# Mutating a nanobody against a bacterial GIY-YIG domain-containing protein

Target, a bacterial GIY-YIG domain-containing protein (possibly a single domain of it): MCYVYVLQSEKDRGLYIGFTANLRRRLAEHQQGVSISTKSRRPWRLIYYEAYLEKLDAEGREKFLKSGAGRTFLKKQLRNHFELFPLTPRDLT

Starting nanobody (VHH): QVQLQESGGGLVQAGGSLRLSCAASGRGASYYPYGWFRQAPGKEREFVAAISASGSYTKYVDSVKGRFTISRDNSKNTVYLEMNSLKPEDTAVYYCGASVAFFLGVTRVEGYDYWGQGTQVTVSS

Predicted structure:
């Protein structure tokens, strides 16, 4: 299984989108501060993920979710979550 | 690895109060969400309360709402369960758990990745 996942920072309310073959291990790494790109924005909340059998499908989805169209998709898909935990203005564009 | 140590259990009369503590240590312990569970003799471990890493989200099982309060002090890496108006049915071993994927299983044992050894709470009638 290959996972594409979305984290929301509890510090700045912004998103991080990543890809992994081992979701629980990768989430632990983000919270433990192993990843330089996410360390300063801890703690993190997992808000969305997808699982794919094929790695290329997961990679394609990661690329889409990182795009403007993908961010629009996430705002619609997770609208009830973002009413409780609003995105920062930067992630709205 | 996160290590958890519960304390503060004991014997108390019905209507009494106890405050449980869960001292957490290890890499990233202050960045994890936590939960309290309990296990009565002959029963499965059941959800009591949970708190997010920042403390901004809490959840309680209905039977303890208004009586129990979960809180945390990240400067001490400690999670608390303040238990008031205790009833004999609250008698159990209380466990704290830490979760890497909190929203995958807030109320489920399977959603928690690290556990303490438990502390006994006994409420006499």
């Amino acid at each position: 299984m290959c996972y594409v996942y979305v984290l929301q920072s509890e510090k700045d309310r912004g998103l991080y989108i990543g890809f992994t073959a081992n979701l629980r291990r990768r989430l632990a790494e983000h919270q433990q501060g192993v990843s330089i790109s996410t360390k300063s924005r801890r703690p993190w909340r997992l808000i969305y993920y997808e699982a794919y059998l094929e790695k290329l499908d997961a990679e394609g989805r990661e690329k889409f979710l990182k795009s403007g169209a993908g961010r629009t998709f996430l705002k619609k898909q997770l609208r009830n979550h973002f009413e409780l935990f609003p995105l920062t203005p930067r992630d709205l564009t | 690895q996160v290590q958890l140590q519960e304390s503060g259990g004991g014997l108390v009369q019905a209507g009494g109060s106890l405050r449980l503590s869960c001292a957490a240590s290890g890499r990233g312990a202050s960045y994890y969400p936590y939960g309290w569970f309990r296990q009565a003799p002959g029963k499965e471990r059941e959800f009591v309360a949970a708190i997010s890493a920042s403390g901004s989200y809490t959840k309680y099982v209905d039977s303890v709402k208004g009586r129990f309060t979960i809180s945390r002090d990240n400067s001490k890496n400690t999670v608390y369960l303040e238990m008031n108006s205790l009833k004999p049915e609250d008698t159990a071993v209380y466990y704290c758990g830490a979760s890497v994927a909190f929203f995958l299983g807030v109320t489920r044992v399977e959603g928690y990745d690290y556990w303490g050894q438990g502390t006994q709470v006994t409420v006499s009638s």

The site spans a helical face of the target, carrying R24, A28, Q31 and Q32, the nearby stretch from R42 to L46, and a loop bearing E10. In the binder's CDR1, R27 and Y32 meet target Q32, while Y31 lies against target R42 and P43. In CDR2, S54 hydrogen-bonds to target E10. In CDR3, V100 rests on target A28, L104 touches target L46 and Y49, and D113 forms a salt bridge with target R24.

All structures and binding effects here are computed predictions, with no experimental measurements behind them. Numbering is sequential along each chain and follows no antibody scheme. Each round mutates the baseline, meaning the best binder so far.

## Round 1: A53→G + F103→Y

A53 in CDR2 sits against target P43, and F103 in CDR3 only grazes target L46. The pair ranks better and becomes the baseline.

The G53 backbone now hydrogen-bonds to target E10, and Y103 settles against target L46. Binder S52 also gains a hydrogen bond to target E10, and binder Y57 meets target F85. Glycine may let CDR2 fit more closely around the carboxylate, but neither mutation can be credited separately.

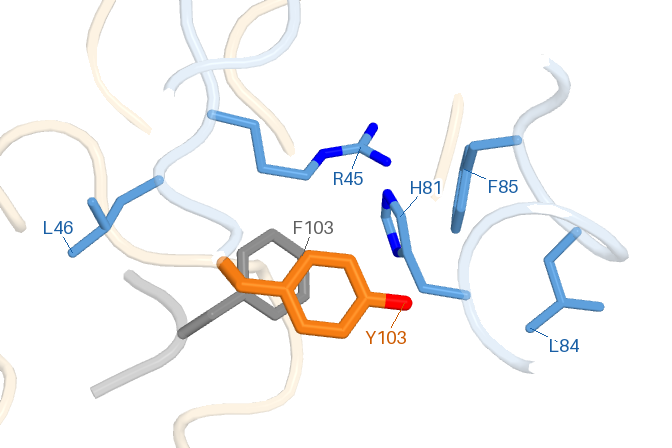
F103→Y, with the old side chain in gray, the new one in orange, and target R45, L46, H81, L84 and F85 in blue. In every panel, a dashed line is a polar contact in that particular model; some don't hold up in repeat predictions, and the text doesn't count them.

## Round 2: Y31→D

Y31 in CDR1 lies against target R42 and P43. With aspartate the ranking is essentially unchanged, and the baseline keeps tyrosine.

D31 forms a salt bridge with target R42 but gives up target P43, and the backbone of binder E110 loses its hydrogen bond to target R24. The new charge pair may simply offset these losses.

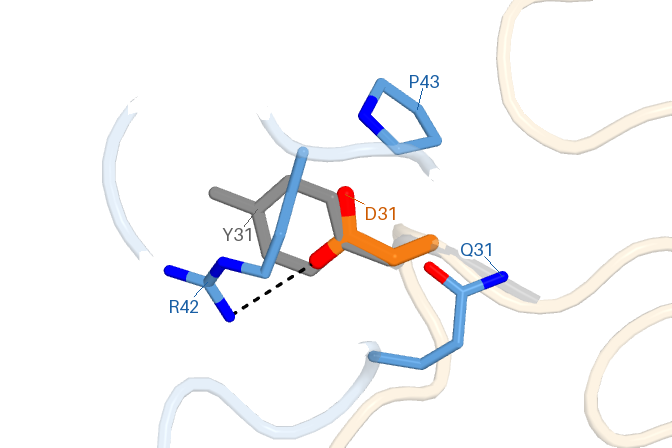
Y31→D beside target Q31, R42 and P43.

## Round 3: G111→F

G111 in CDR3 has no lasting contact with the target. Phenylalanine is expected to hurt and is dropped.

The ring only brushes target R24. It probably adds too little to repay the loss of glycine's backbone freedom.

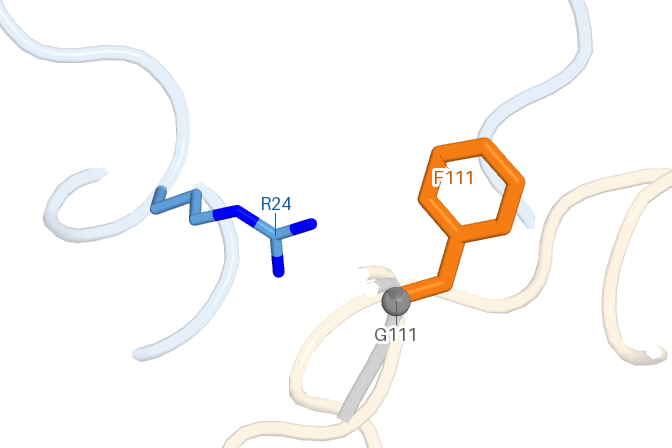
G111→F near target R24.

## Round 4: Y32→I

Y32 in CDR1 leans on target Q31 and hydrogen-bonds to target Q32. The isoleucine variant ranks far worse, so tyrosine stays.

The complex can no longer be modelled reliably, leaving the new contacts unknown. Isoleucine lacks the flat ring and hydroxyl that plausibly suit these glutamine amides.

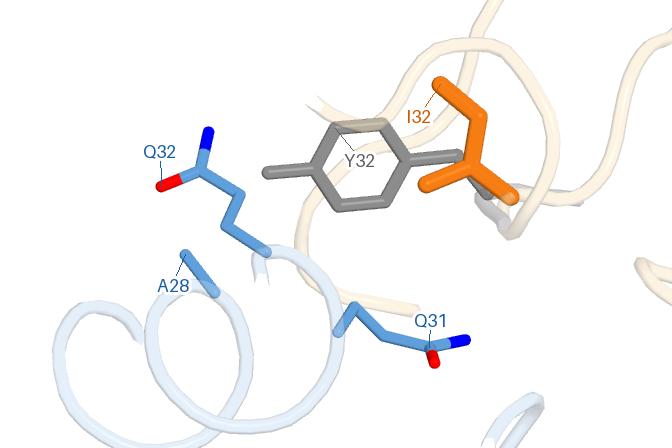
Y32→I with target A28, Q31 and Q32.

## Round 5: Y31→F

This mutation removes the hydroxyl from Y31, which rests on target R42 and P43. It ranks worse and is not kept.

F31 touches the same residues, so the contacts do not explain the drop. Since aspartate is tolerated, the position may prefer some polarity.

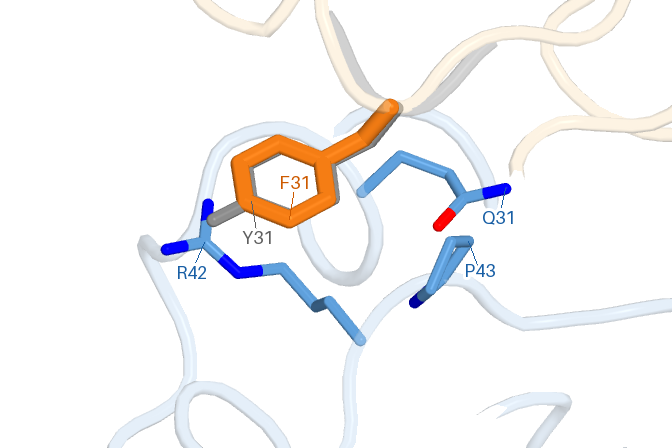
Y31→F alongside target Q31, R42 and P43.

## Round 6: R27→E + G53→S

Binder R27 in CDR1 touches target Q32, while the G53 backbone in CDR2 hydrogen-bonds to target E10. Together the mutations are expected to hurt badly, and both are discarded.

No dependable binding pose emerges. Reversing the charge could disturb CDR1, or serine could crowd the CDR2 turn; this round cannot separate the two.

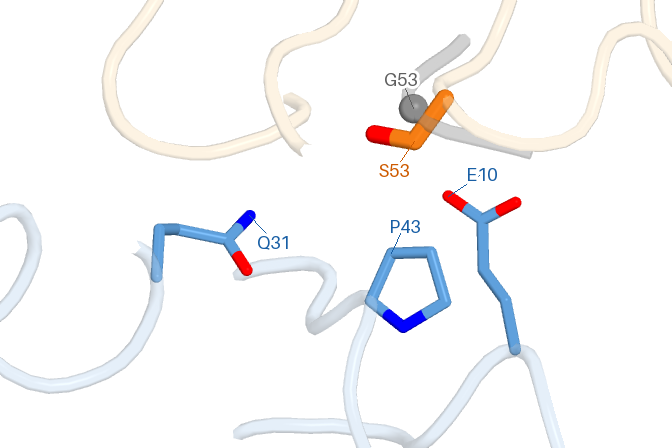
G53→S with target E10, Q31 and P43.

## Round 7: P33→Y

P33 in CDR1 makes only glancing contact with target Q31. Tyrosine ranks worse, and the baseline stands.

Y33 hydrogen-bonds to target E10 and the backbone of target W44, and lies against target R45. These gains do not account for the outcome. Proline may help shape CDR1, or the large ring may intrude where CDR2 already engages target E10.

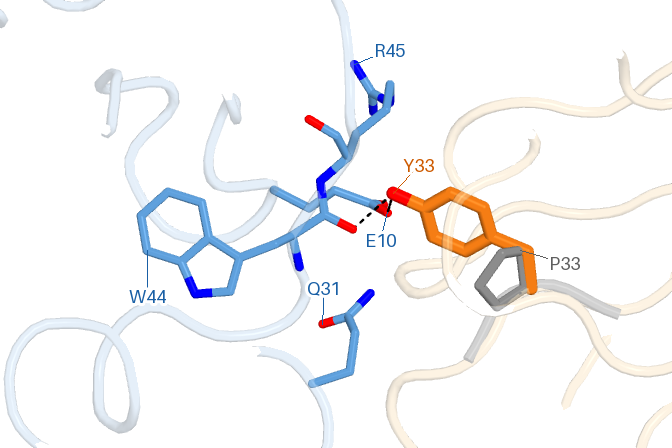
P33→Y among target E10, Q31, W44 and R45.

## Round 8: D113→N

D113 in CDR3 forms the salt bridge with target R24. Its neutral counterpart, asparagine, ranks far worse and is rejected.

The binder's placement becomes uncertain. Because asparagine keeps nearly the same size and shape, the missing negative charge is the likely cause.

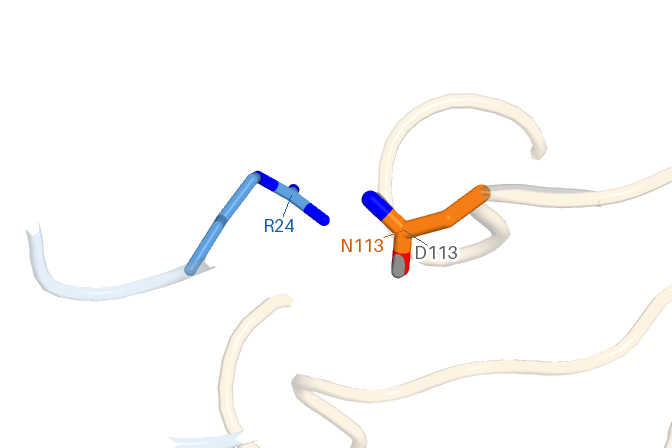
D113→N near target R24, with the variant laid onto the earlier design's pose.

## Round 9: D113→T

Threonine, small and branched, replaces the same aspartate opposite target R24. The mutation is expected to hurt severely, so D113 remains.

Again the prediction gives no trustworthy pose. Neither a hydroxyl nor an amide stands in for the carboxylate, which suggests that the charge pair anchors CDR3.

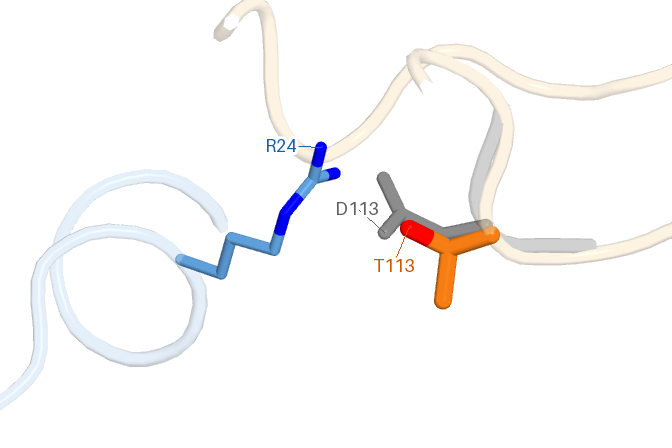
D113→T superimposed on the earlier design's pose, beside target R24.

## Round 10: F102→W

F102 in CDR3 just reaches target R45. With tryptophan the design ranks far better, and W102 joins the baseline.

W102 itself still only skims target R45. Elsewhere, binder S56 gains a hydrogen bond to target E10 and binder D113 presses against target R24, while binder E110 loses its backbone bond to that arginine. The ring's own contacts do not explain so large a gain; the bigger indole may brace CDR3 and adjust how the binder sits.

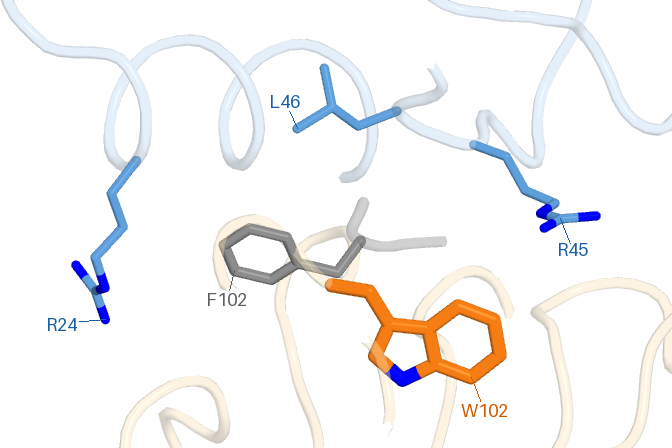
F102→W with target R24, R45 and L46.

## Round 11: Y103→F

Y103 in CDR3 now rests against target R24. Restoring the original phenylalanine ranks worse, and tyrosine is retained.

F103 keeps target R24 and adds target L23 and Y49, so lost packing is no explanation. The hydroxyl may suit the polar surroundings of the arginine in this baseline.

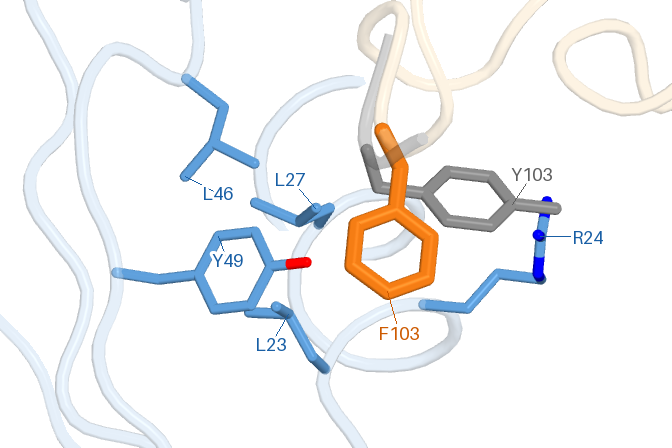
Y103→F among target L23, R24, L27, L46 and Y49.

## Round 12: Y32→N

Binder Y32 lies on target Q31 and hydrogen-bonds to target Q32. Asparagine is expected to hurt greatly and is set aside.

N32 makes only faint contact with target Q31, and the hydrogen bond is gone. Taken with the isoleucine result, this suggests that neither polarity nor hydrophobic bulk is enough without tyrosine's ring and reach.

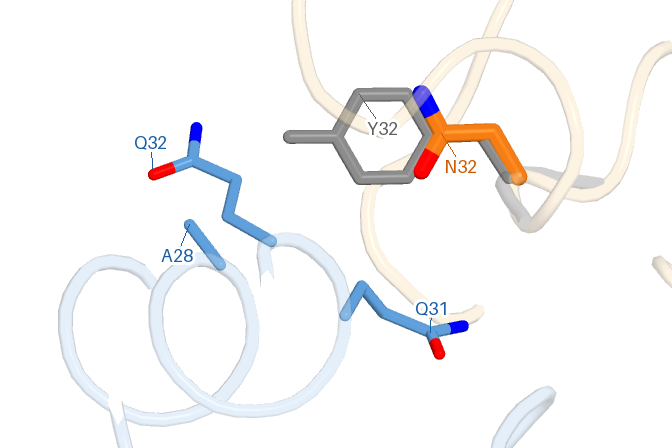
Y32→N facing target A28, Q31 and Q32.

## Round 13: A101→I

A101 in CDR3 sits against target L27. Isoleucine ranks better and is carried forward.

I101 keeps target L27 and extends to target Q31 and W44, probably filling hydrophobic space that a methyl group leaves open. Target Q31 also gains a hydrogen bond from the binder's Y31 backbone and contact with binder V100, while binder Y32 settles onto target Q32. Some packing is lost: binder R27 with target Q32, binder V100 with target L27, and binder D113 with target R24, although the salt bridge survives.

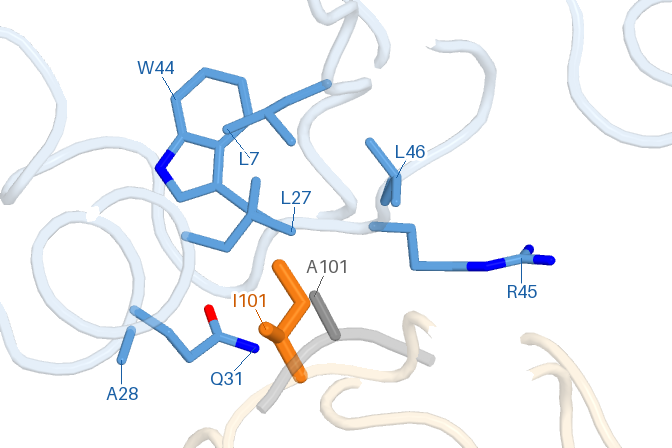
A101→I surrounded by target residues including L7, L27, Q31, W44 and L46.

## Round 14: V109→P

V109 in CDR3 makes no consistent contact with the target. Proline ranks worse, so valine stays.

P109 is also off the interface, yet the binder's Y31 backbone loses its bond to target Q31, and binder Y103 loses its packing against target R24. Proline's constrained backbone may shift the loop and, through it, more distant contacts.

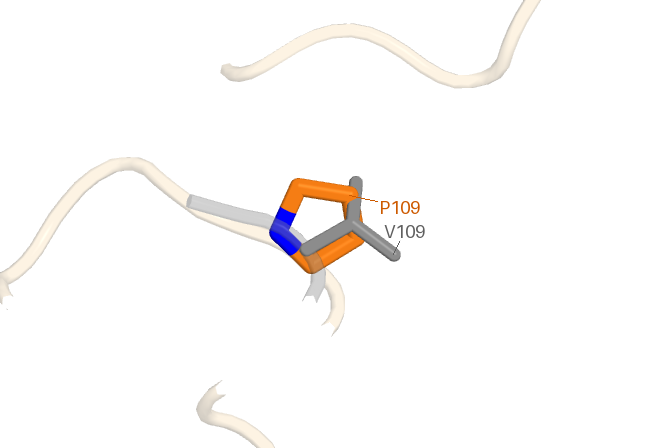
V109→P, with no target residue close enough to be drawn.

## Round 15: Y103→F + V109→P

In this baseline Y103 both touches and hydrogen-bonds to target R24, while V109 stays clear of the target. The double mutant ranks about level with the baseline and is not adopted.

F103 trades the arginine for target L23, L27, L46 and Y49, and P109 still has no steady partner. Since proline alone ranks worse, the ring's hydrophobic contacts may compensate for an altered loop.

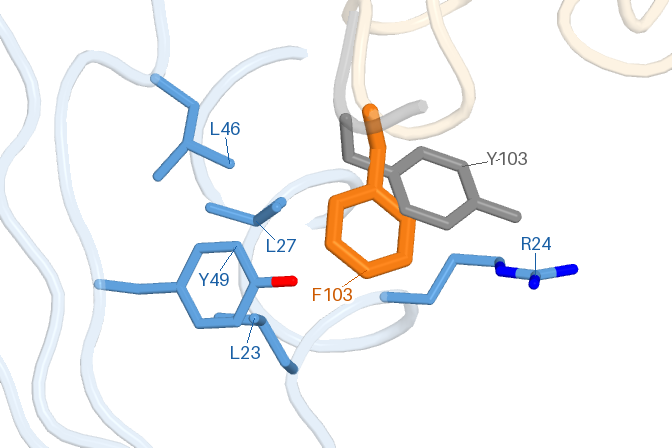
Y103→F in the double mutant, with target L23, R24, L27, L46 and Y49.

## Round 16: Y103→F

Y103, which packs against and hydrogen-bonds to target R24, is mutated alone, now with I101 present. The ranking hardly moves, and the baseline keeps tyrosine.

F103 loses the hydrogen bond but contacts target L23, R24, L27, L46 and Y49. This packing is broader than in round 11 and may balance the missing hydroxyl. The same mutation ranks worse with A101, so its effect appears to depend on its neighbours.

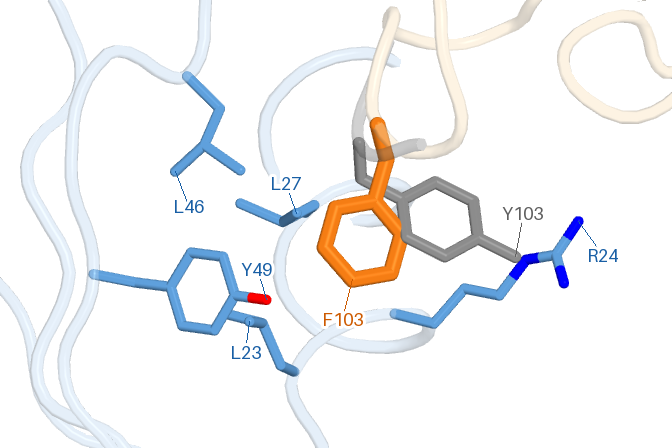
Y103→F next to target L23, R24, L27, L46 and Y49.

## Round 17: S52→Q

S52 in CDR2 hydrogen-bonds to target E10. The longer glutamine ranks far worse and is discarded.

Q52 still bonds to target E10 and adds packing against it and target R45. However, the binder's G53 backbone and S56 both lose their hydrogen bonds to that glutamate. The extra length probably pries the loop away from the carboxylate.

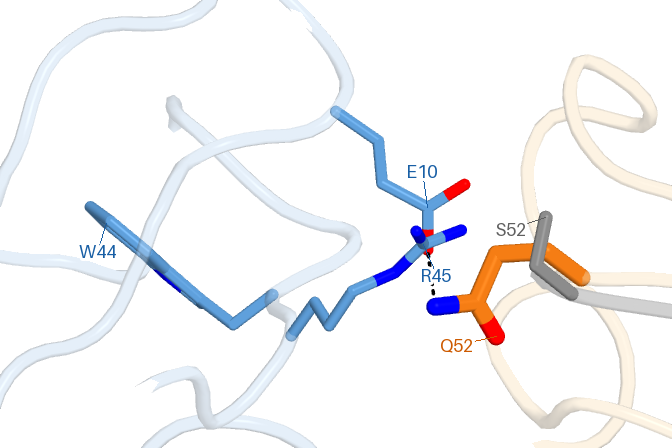
S52→Q with target E10, W44 and R45.

## Round 18: V100→A

V100 in CDR3 nestles against target A28, Q31 and Q32, and its backbone hydrogen-bonds to target Q31. Trimming it to alanine is expected to hurt sharply, so valine remains.

Of those contacts, A100 retains only target A28. Binder R27 regains target Q32, binder I101 reaches target L46, and the binder's E110 backbone bonds to target R24 again. These shifts apparently cannot replace valine's branched fit against the helix.

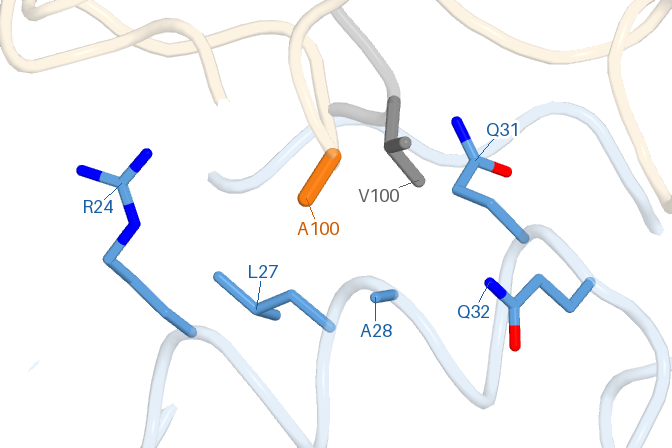
V100→A opposite target R24, L27, A28, Q31 and Q32.

## Final design: A53→G + A101→I + F102→W + F103→Y

The best design is the baseline from round 13, which includes the mutations from rounds 1 and 10. It ranks far better than the starting nanobody, and its interface is predicted with confidence.

Final sequence: QVQLQESGGGLVQAGGSLRLSCAASGRGASYYPYGWFRQAPGKEREFVAAISGSGSYTKYVDSVKGRFTISRDNSKNTVYLEMNSLKPEDTAVYYCGASVIWYLGVTRVEGYDYWGQGTQVTVSS

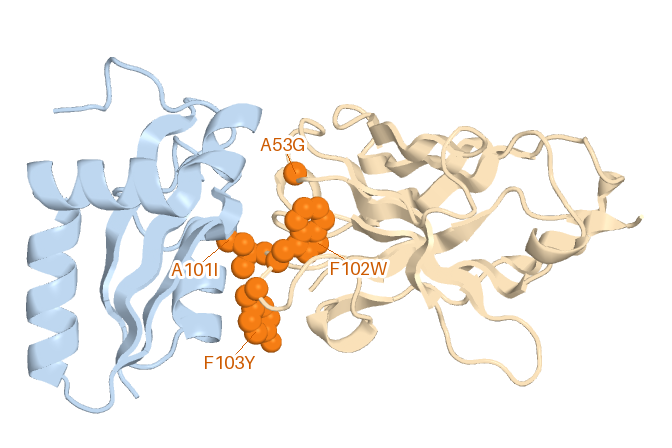
The whole final complex, with the target in pale blue, the binder in pale orange, and side chains that differ from the start as orange spheres.

## What this target wants from a binder

The predictions favor a binder that satisfies two charged target residues. Target R24 calls for a negative charge at binder position 113, supplied by aspartate. Target E10 calls for a compact CDR2, where S52, G53, S54 and S56 offer hydroxyl and backbone hydrogen bonds, with binder Y57 lying alongside on target R45 and F85.

Along the target's helix, the predictions favor branched hydrophobic residues at binder positions 100 and 101, and tyrosine at 32 against target Q31 and Q32. Tryptophan is strongly preferred over phenylalanine at binder position 102, despite little direct contact. Binder position 103 takes an aromatic ring, with tyrosine matching or beating phenylalanine in single swaps, and position 31 accepts tyrosine or aspartate more readily than phenylalanine.

The binder changes predicted to cost most are neutralizing D113, shrinking V100, replacing Y32 with a smaller nonaromatic residue, lengthening S52, and combining R27→E + G53→S. Large rings at P33 or G111, and V109→P on its own, are also disfavored. Added contacts alone do not ensure a better ranking, especially when they displace existing hydrogen bonds.